# Mutating a nanobody against a DUF190 protein

The target is a bacterial DUF190 domain-containing protein, or possibly one domain of it.

Target sequence: MKSIDVVMVRVYITEASHLLDKVVNYLTKEVKIRGFSVFRAISGAGDSGKHSSFLLDLSLDLPLTIEFFDSKEKVEMALDYLSTIIKHEHIVFWDAKAND

Starting nanobody: QVQLQESGGGLVQAGGSLRLSCAASGHTFSLRIMGWFRQAPGKEREFVGAITARLSLTSYADSVKDRFTISRDNAKNTVYLEMNNLKPEDTAVYYCAAAKKRVGNSLPEELVDYWGQGTQVTVSS

Predicted starting complex, target first:
């Protein structure tokens, strides 16, 4: 069994941004990534200062995390797109190994 | 909104080495690719090589492949062109280029959004 080099990506958005469908559609239809997962945070905080006003915008403030991995080439294409619609500090990526 | 400043050019003997730098400032997060072009006297500007903004994937013109290396220092917003085994035909003005769009790992000249002012490299025989 061989491992392969991949890049993991996490993208942090909120439900209020309404970006989930746009991102998932681009990743699956244009980039054609292997797969992805979406996580809903139970709670969260950030540097924007709006994360603690949950009583007024509860479901719209909660973070969603989109996580995926693929080859460097596919991830570069994904990051090109994501950087146009998501603040760069809300996109995190790192090198990883995956089983082939 | 992006400024590019080259440095490191000069005179070098054939077979020698030289490293060019391109410091980028301004709204650099919009860039997808940076690279180098060169223009020899009486010739059209030609692609030398490029490096992608996020994951540093590179491409090179065939004439410089295996002799030139492009690298990046994200902390300094600087791209480097390491030139080895220089030949007289490498004599040219070298331009740093940057763009908001790319084709694969390459930078077609028509997509370049920002140019540096150029730095002269002269390779004597």
């Amino acid at each position: 069994m061989k491992s392969i080099d991949v890049v993991m990506v996490r993208v942090y958005i909120t439900e209020a941004s309404h970006l989930l469908d746009k991102v998932v559609n681009y990743l699956t239809k244009e980039v054609k990534i292997r797969g992805f997962s979406v996580f809903r945070a139970i709670s969260g905080a950030g540097d924007s200062g709006k994360h603690s006003s949950f009583l007024l915008d509860l479901s719209l403030d909660l973070p969603l995390t989109i996580e995926f991995f693929d080859s460097k080439e596919k991830v570069e294409m994904a990051l090109d797109y994501l950087s146009t619609i998501i603040k760069h500090e809300h996109i995190v990526f790192w090198d990883a190994k995956a089983n082939d | 909104q992006v400024q590019l400043q080259e440095s490191g050019g000069g005179l070098v003997q054939a077979g020698g080495s030289l490293r060019l730098s391109c410091a980028a400032s301004g709204h650099t997060f919009s860039l997808r690719i940076m690279g180098w072009f060169r223009q020899a006297p009486g010739k059209e500007r030609e692609f030398v090589g490029a490096i992608t903004a996020r994951l540093s994937l590179t491409s090179y013109a065939d004439s410089v492949k295996d002799r030139f290396t492009i690298s990046r220092d994200n902390a300094k917003n600087t791209v480097y062109l390491e030139m080895n085994n220089l030949k007289p035909e490498d004599t040219a003005v070298y331009y740093c280029a940057a763009a908001k769009k790319r084709v694969g790992n390459s930078l077609p000249e028509e997509l370049v959004d920002y140019w540096g002012q150029g730095t002269q490299v002269t390779v004597s025989s």

Both chains are numbered sequentially, without an antibody scheme. The target's site is mainly a helical face bearing the acidic Glu76 and Asp80, with Phe93 on a strand and His88 in a loop. Every structure and outcome here is computed; nothing is measured in a lab. Each variant mutates the template, the best nanobody so far.

## 1. Positions 54 and 101

Is Arg54 to Tyr with Lys101 to Arg worth keeping? Yes, predicted binding improves, and this becomes the template. In CDR2, Tyr54 retains arginine's contacts with target Glu76, Leu79 and Ser83 and adds packing against Phe93, a natural partner for a ring. Binder Arg32 and Ala53 also gain polar contacts. Position 101 in CDR3 makes no lasting contact with either side chain, but neither mutation is isolated.

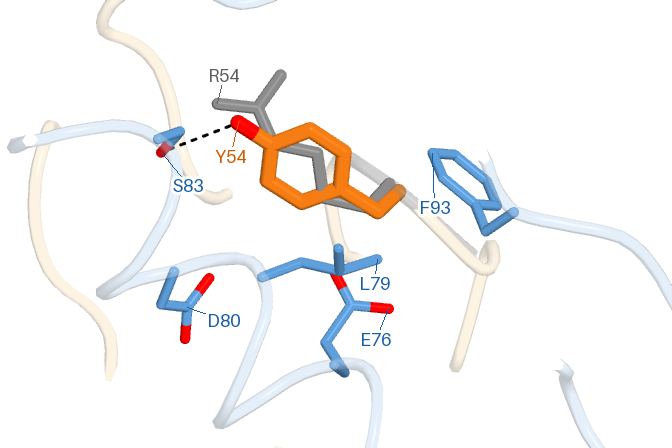
Arg54 to Tyr near target Glu76, Leu79, Ser83 and Phe93, with the old side chain gray, the new orange and target residues blue. Throughout, dashed lines are the polar contacts of just the one model drawn; the text goes by what most predictions agree on, which may be fewer bonds.

## 2. Position 32

Can you tell me whether Arg32 to Leu improves affinity? No, predicted affinity drops. This CDR1 arginine forms a salt bridge with target Asp80 and hydrogen bonds to its backbone and to Ser83. Leucine, shorter and nonpolar, holds no contact, and binder Phe29 leaves target His88.

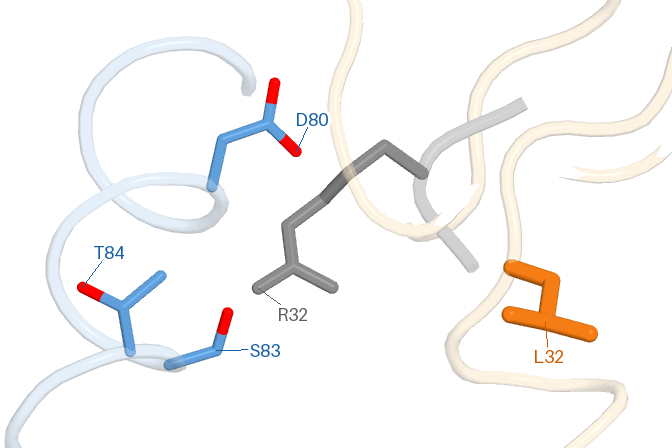
Arg32 to Leu near target Asp80, Ser83 and Thr84.

## 3. Positions 29 and 54

Does Phe29 to Ile with Tyr54 to Leu undermine the template? Yes, predicted binding falls sharply, and no reliable pose emerges. Two rings go at once, one from CDR1 against target His88 and one against Leu79 and Phe93, so either loss could matter.

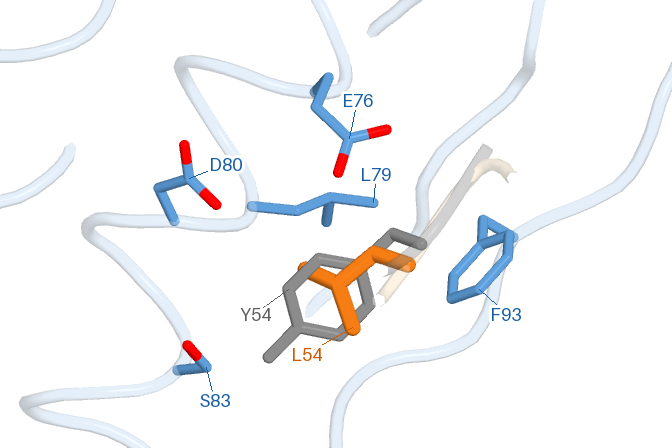
Tyr54 to Leu near target Glu76, Leu79, Ser83 and Phe93.

## 4. Position 102

After Arg102 to Ser, is predicted binding up, down or flat? Far down, with no dependable pose. This CDR3 arginine rests against target Glu76 and pairs with Asp80. Serine presumably lacks both the reach and the charge.

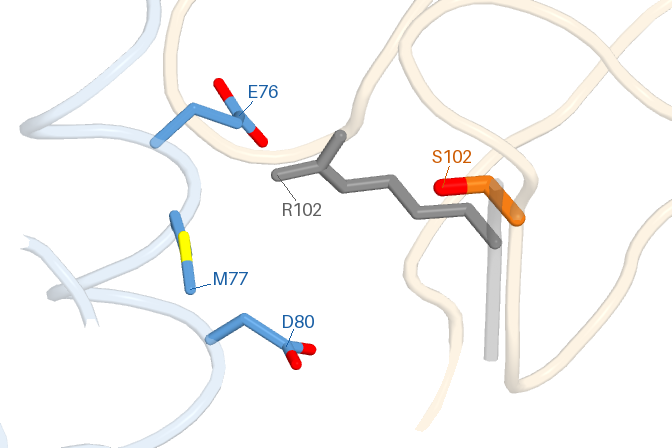
Arg102 to Ser near target Glu76, Met77 and Asp80.

## 5. Position 32

Plainly, does Arg32 to His help or harm? It harms predicted binding severely. Histidine keeps none of arginine's contacts with target Asp80 and Ser83. Binder Leu31 replaces Phe29 against target His88, and Arg102 loses its salt bridge, suggesting that the disturbance spreads between loops.

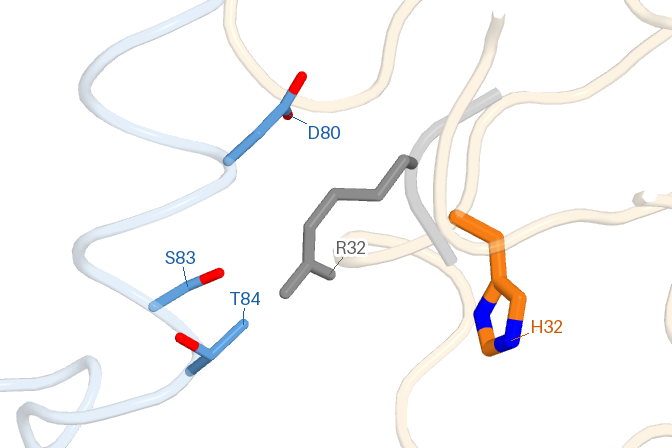
Arg32 to His near target Asp80, Ser83 and Thr84.

## 6. Position 29

Does Phe29 to Tyr sacrifice binding strength? No, predicted strength is about the same. Either ring lies against target His88, and the hydroxyl finds no partner. The template keeps Phe29.

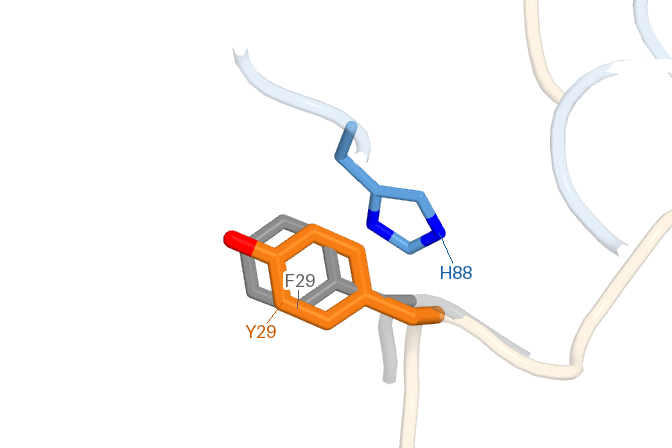
Phe29 to Tyr near target His88.

## 7. Positions 57 and 102

Would Leu57 to Met with Arg102 to Thr be worth adopting? No, modelled binding declines steeply and the pose becomes uncertain. Leu57 in CDR2 lies against target Lys72 and Glu73. Threonine, like serine, cannot form the salt bridge to Asp80, which may suffice to explain the drop and leaves methionine's effect unknown.

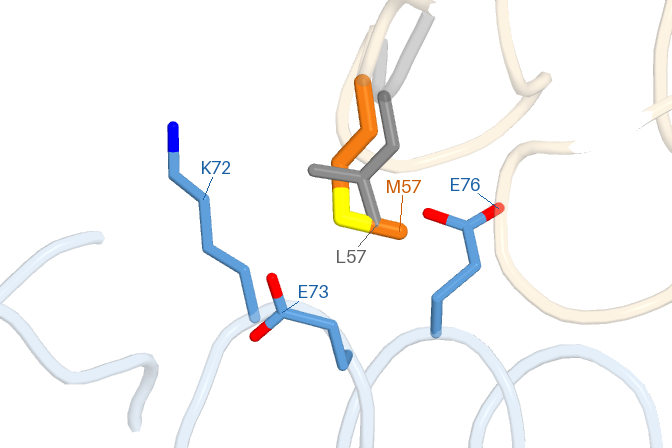
Leu57 to Met near target Lys72, Glu73 and Glu76.

## 8. Positions 52 and 57

Would you say Thr52 to Asn with Leu57 to Lys improves affinity? No, predicted affinity plunges, without a trustworthy pose. Thr52 in CDR2 packs against target Glu76 and hydrogen bonds to it. Asparagine may spoil that geometry, or the new lysine may be repelled by target Lys72; the pair cannot tell us which.

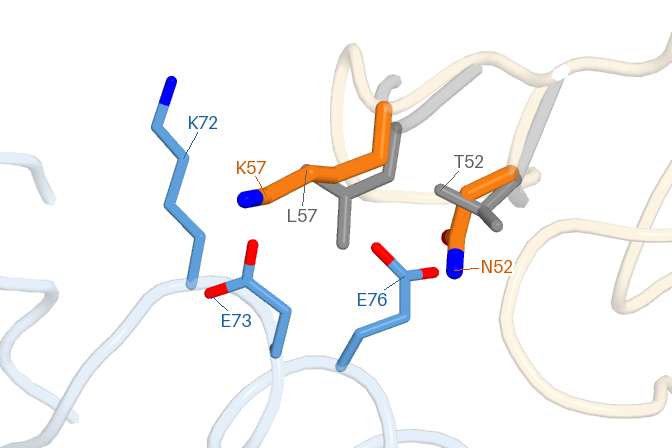
Leu57 to Lys and Thr52 to Asn, laid onto the earlier pose near target Lys72, Glu73 and Glu76.

## 9. Position 102

Does Arg102 to Phe undercut what the template does well? Yes, predicted binding is far weaker, and the nanobody has no clear placement. Phenylalanine offers bulk but no polar group for target Asp80, so size alone seems insufficient.

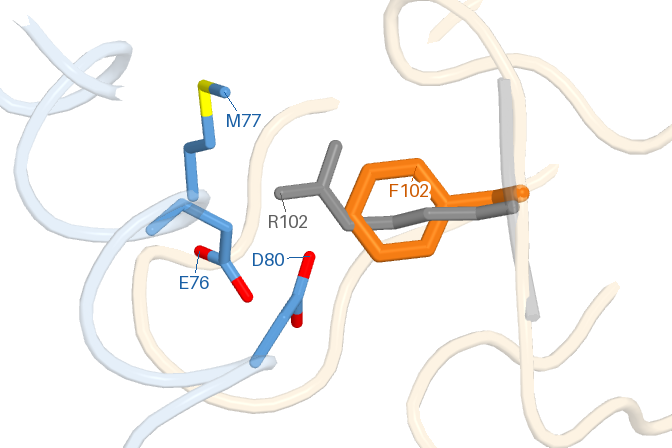
Arg102 to Phe, laid onto the earlier pose near target Glu76, Met77 and Asp80.

## 10. Positions 52 and 102

Up, down or flat: modelled binding after Thr52 to His with Arg102 to Tyr? Sharply down, with no convincing pose. Histidine may crowd target Glu76 where threonine fits, while tyrosine gives up the charge facing Asp80. Their shares cannot be separated.

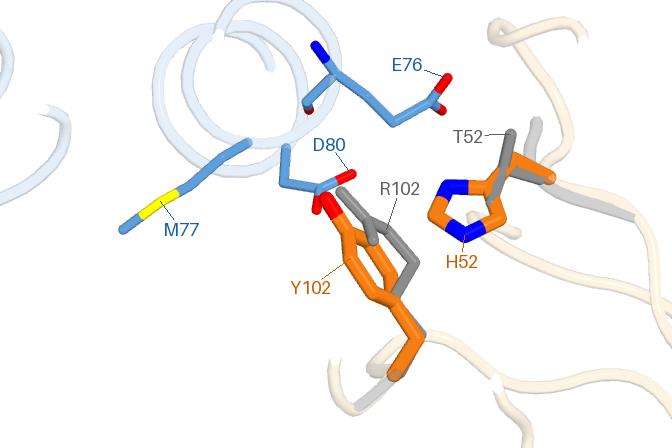
Arg102 to Tyr and Thr52 to His, laid onto the earlier pose near target Glu76, Met77 and Asp80.

## 11. Positions 29 and 54

Does Phe29 to Tyr with Tyr54 to Leu help or harm? It greatly harms predicted binding and leaves the pose unresolved. Tyr29 alone is tolerated, so suspicion falls on Leu54, whose side chain cannot hydrogen bond to target Ser83.

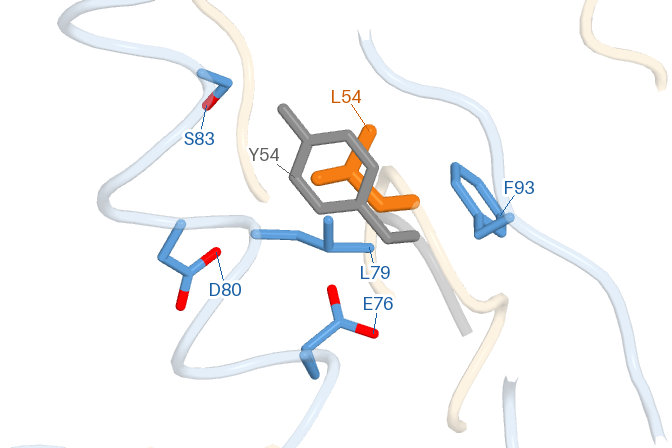
Tyr54 to Leu near target Glu76, Leu79, Ser83 and Phe93.

## 12. Position 102

Does Arg102 to His cost binding strength? Yes, predicted strength falls, though less than with serine or phenylalanine. A hydrogen bond to target Asp80 replaces the salt bridge, perhaps a partial substitute. Packing against Glu76 disappears, binder Arg32 loses part of its hold on Asp80, and Phe29 leaves target His88.

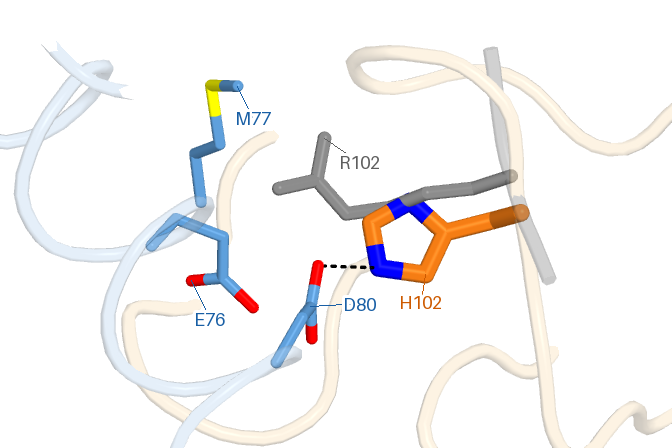
Arg102 to His near target Glu76, Met77 and Asp80.

## 13. Positions 32 and 102

Should we keep Arg32 to His with Arg102 to Lys? No, predicted binding declines. His32 again holds no contact, and binder Phe29 slips off target His88. Lys102 stops packing against target Glu76 but preserves the salt bridge to Asp80, which may be why the drop is smaller than with His32 alone.

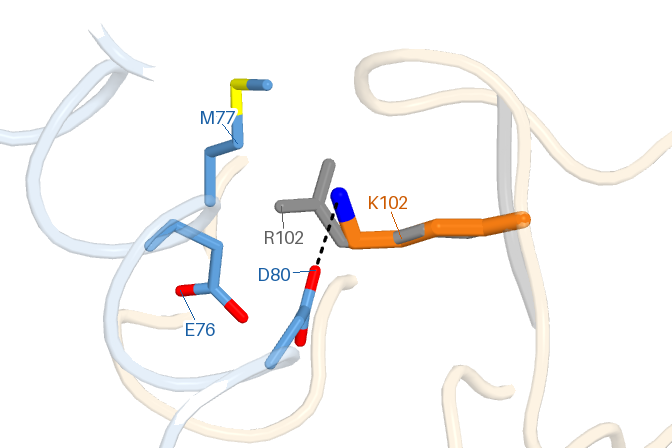
Arg102 to Lys near target Glu76, Met77 and Asp80.

## 14. Position 53

Could you tell me whether Ala53 to Arg improves affinity? Yes, predicted affinity improves, and the template now carries Arg53 alongside Tyr54 and Arg101. The contacts do not explain why. This CDR2 position makes the same backbone hydrogen bond to target Glu76, while binder Arg32 loses its salt bridge and hydrogen bonds, keeping only its packing against Asp80. Extra positive charge near an acidic surface is one possibility.

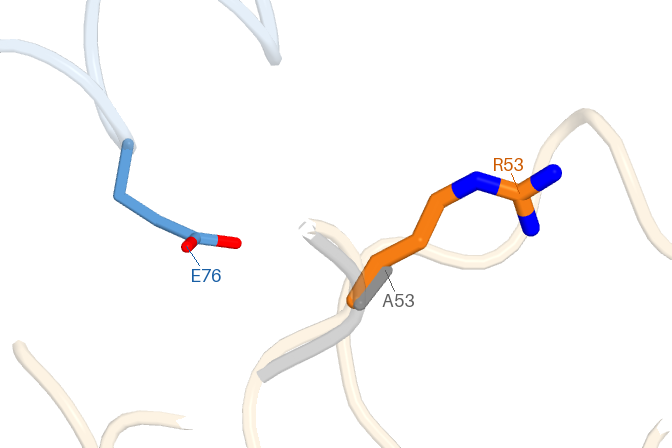
Ala53 to Arg near target Glu76.

## 15. Positions 32 and 55

Does Arg32 to Asn with Leu55 to Tyr undermine the new template? Yes, computed binding drops steeply. Asn32 still touches target Asp80. Leu55 in CDR2 nestles among target Val7, Lys72, Val75, Glu76 and Phe93; tyrosine gains a hydrogen bond to Asp95 but stops packing against Val75 and Glu76. The ring may fit this largely nonpolar patch poorly, though the lost charge at 32 could also contribute.

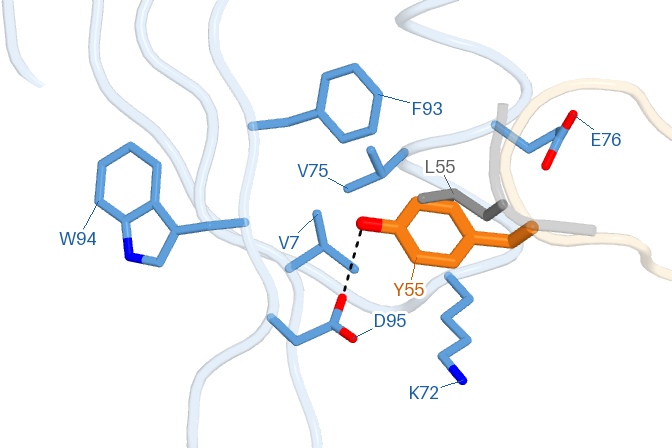
Leu55 to Tyr near target Val7, Lys72, Val75, Glu76, Phe93 and Asp95.

## 16. Positions 32 and 102

With Arg32 to Asn and Arg102 to Met, does predicted binding rise, fall or hold? It falls a long way, and no credible pose remains. Both arginines touching target Asp80 become neutral. Methionine is long and flexible but cannot form a salt bridge, a plausible cause that the pair does not isolate.

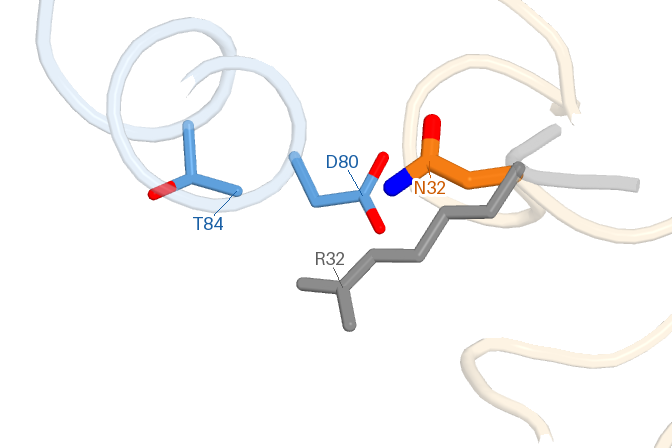
Arg32 to Asn near target Asp80 and Thr84.

## 17. Position 54

Simply put, does Tyr54 to Leu alone help or harm? It harms predicted binding greatly, again leaving the pose in doubt. Tyrosine packs against target Glu76, Leu79 and Phe93 while hydrogen bonding to Ser83. The original arginine also reaches Ser83, so leucine probably lacks the length and polar tip that both share.

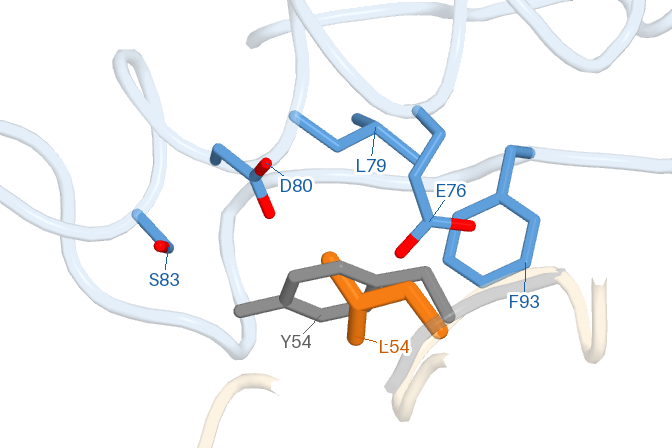
Tyr54 to Leu near target Glu76, Leu79, Ser83 and Phe93.

## What the target wants

The best design is variant 14, carrying Ala53 to Arg, Arg54 to Tyr and Lys101 to Arg. Its predicted binding is far better than the starting nanobody's, with moderate confidence in the modelled interface.

Final nanobody: QVQLQESGGGLVQAGGSLRLSCAASGHTFSLRIMGWFRQAPGKEREFVGAITRYLSLTSYADSVKDRFTISRDNAKNTVYLEMNNLKPEDTAVYYCAAAKRRVGNSLPEELVDYWGQGTQVTVSS

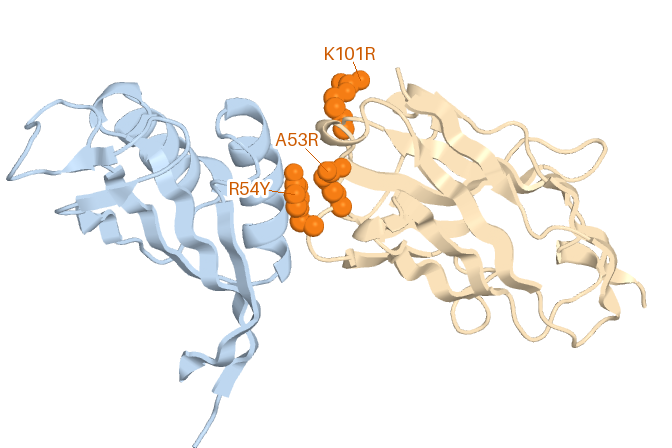
The final complex, with the target pale blue, the binder pale orange and side chains that differ from the start as orange spheres.

The predictions favor a CDR2 gathered around target Glu76, which takes hydrogen bonds from binder Thr52 and through backbone contacts at 53, 54 and 55. They prefer arginine to alanine at 53, and favor tyrosine at 54, spanning target Leu79, Phe93 and Ser83. Leu55 covers the nonpolar patch and Leu57 lies along the helix; these and Thr52 are sensible to retain, although they are only mutated in pairs.

Facing target Asp80, the predictions favor arginine at both 102 and 32, with Arg102 supplying the salt bridge. Position 29 accepts phenylalanine or tyrosine. They weigh against leucine at 54, leucine or histidine at 32, and above all an uncharged side chain at 102.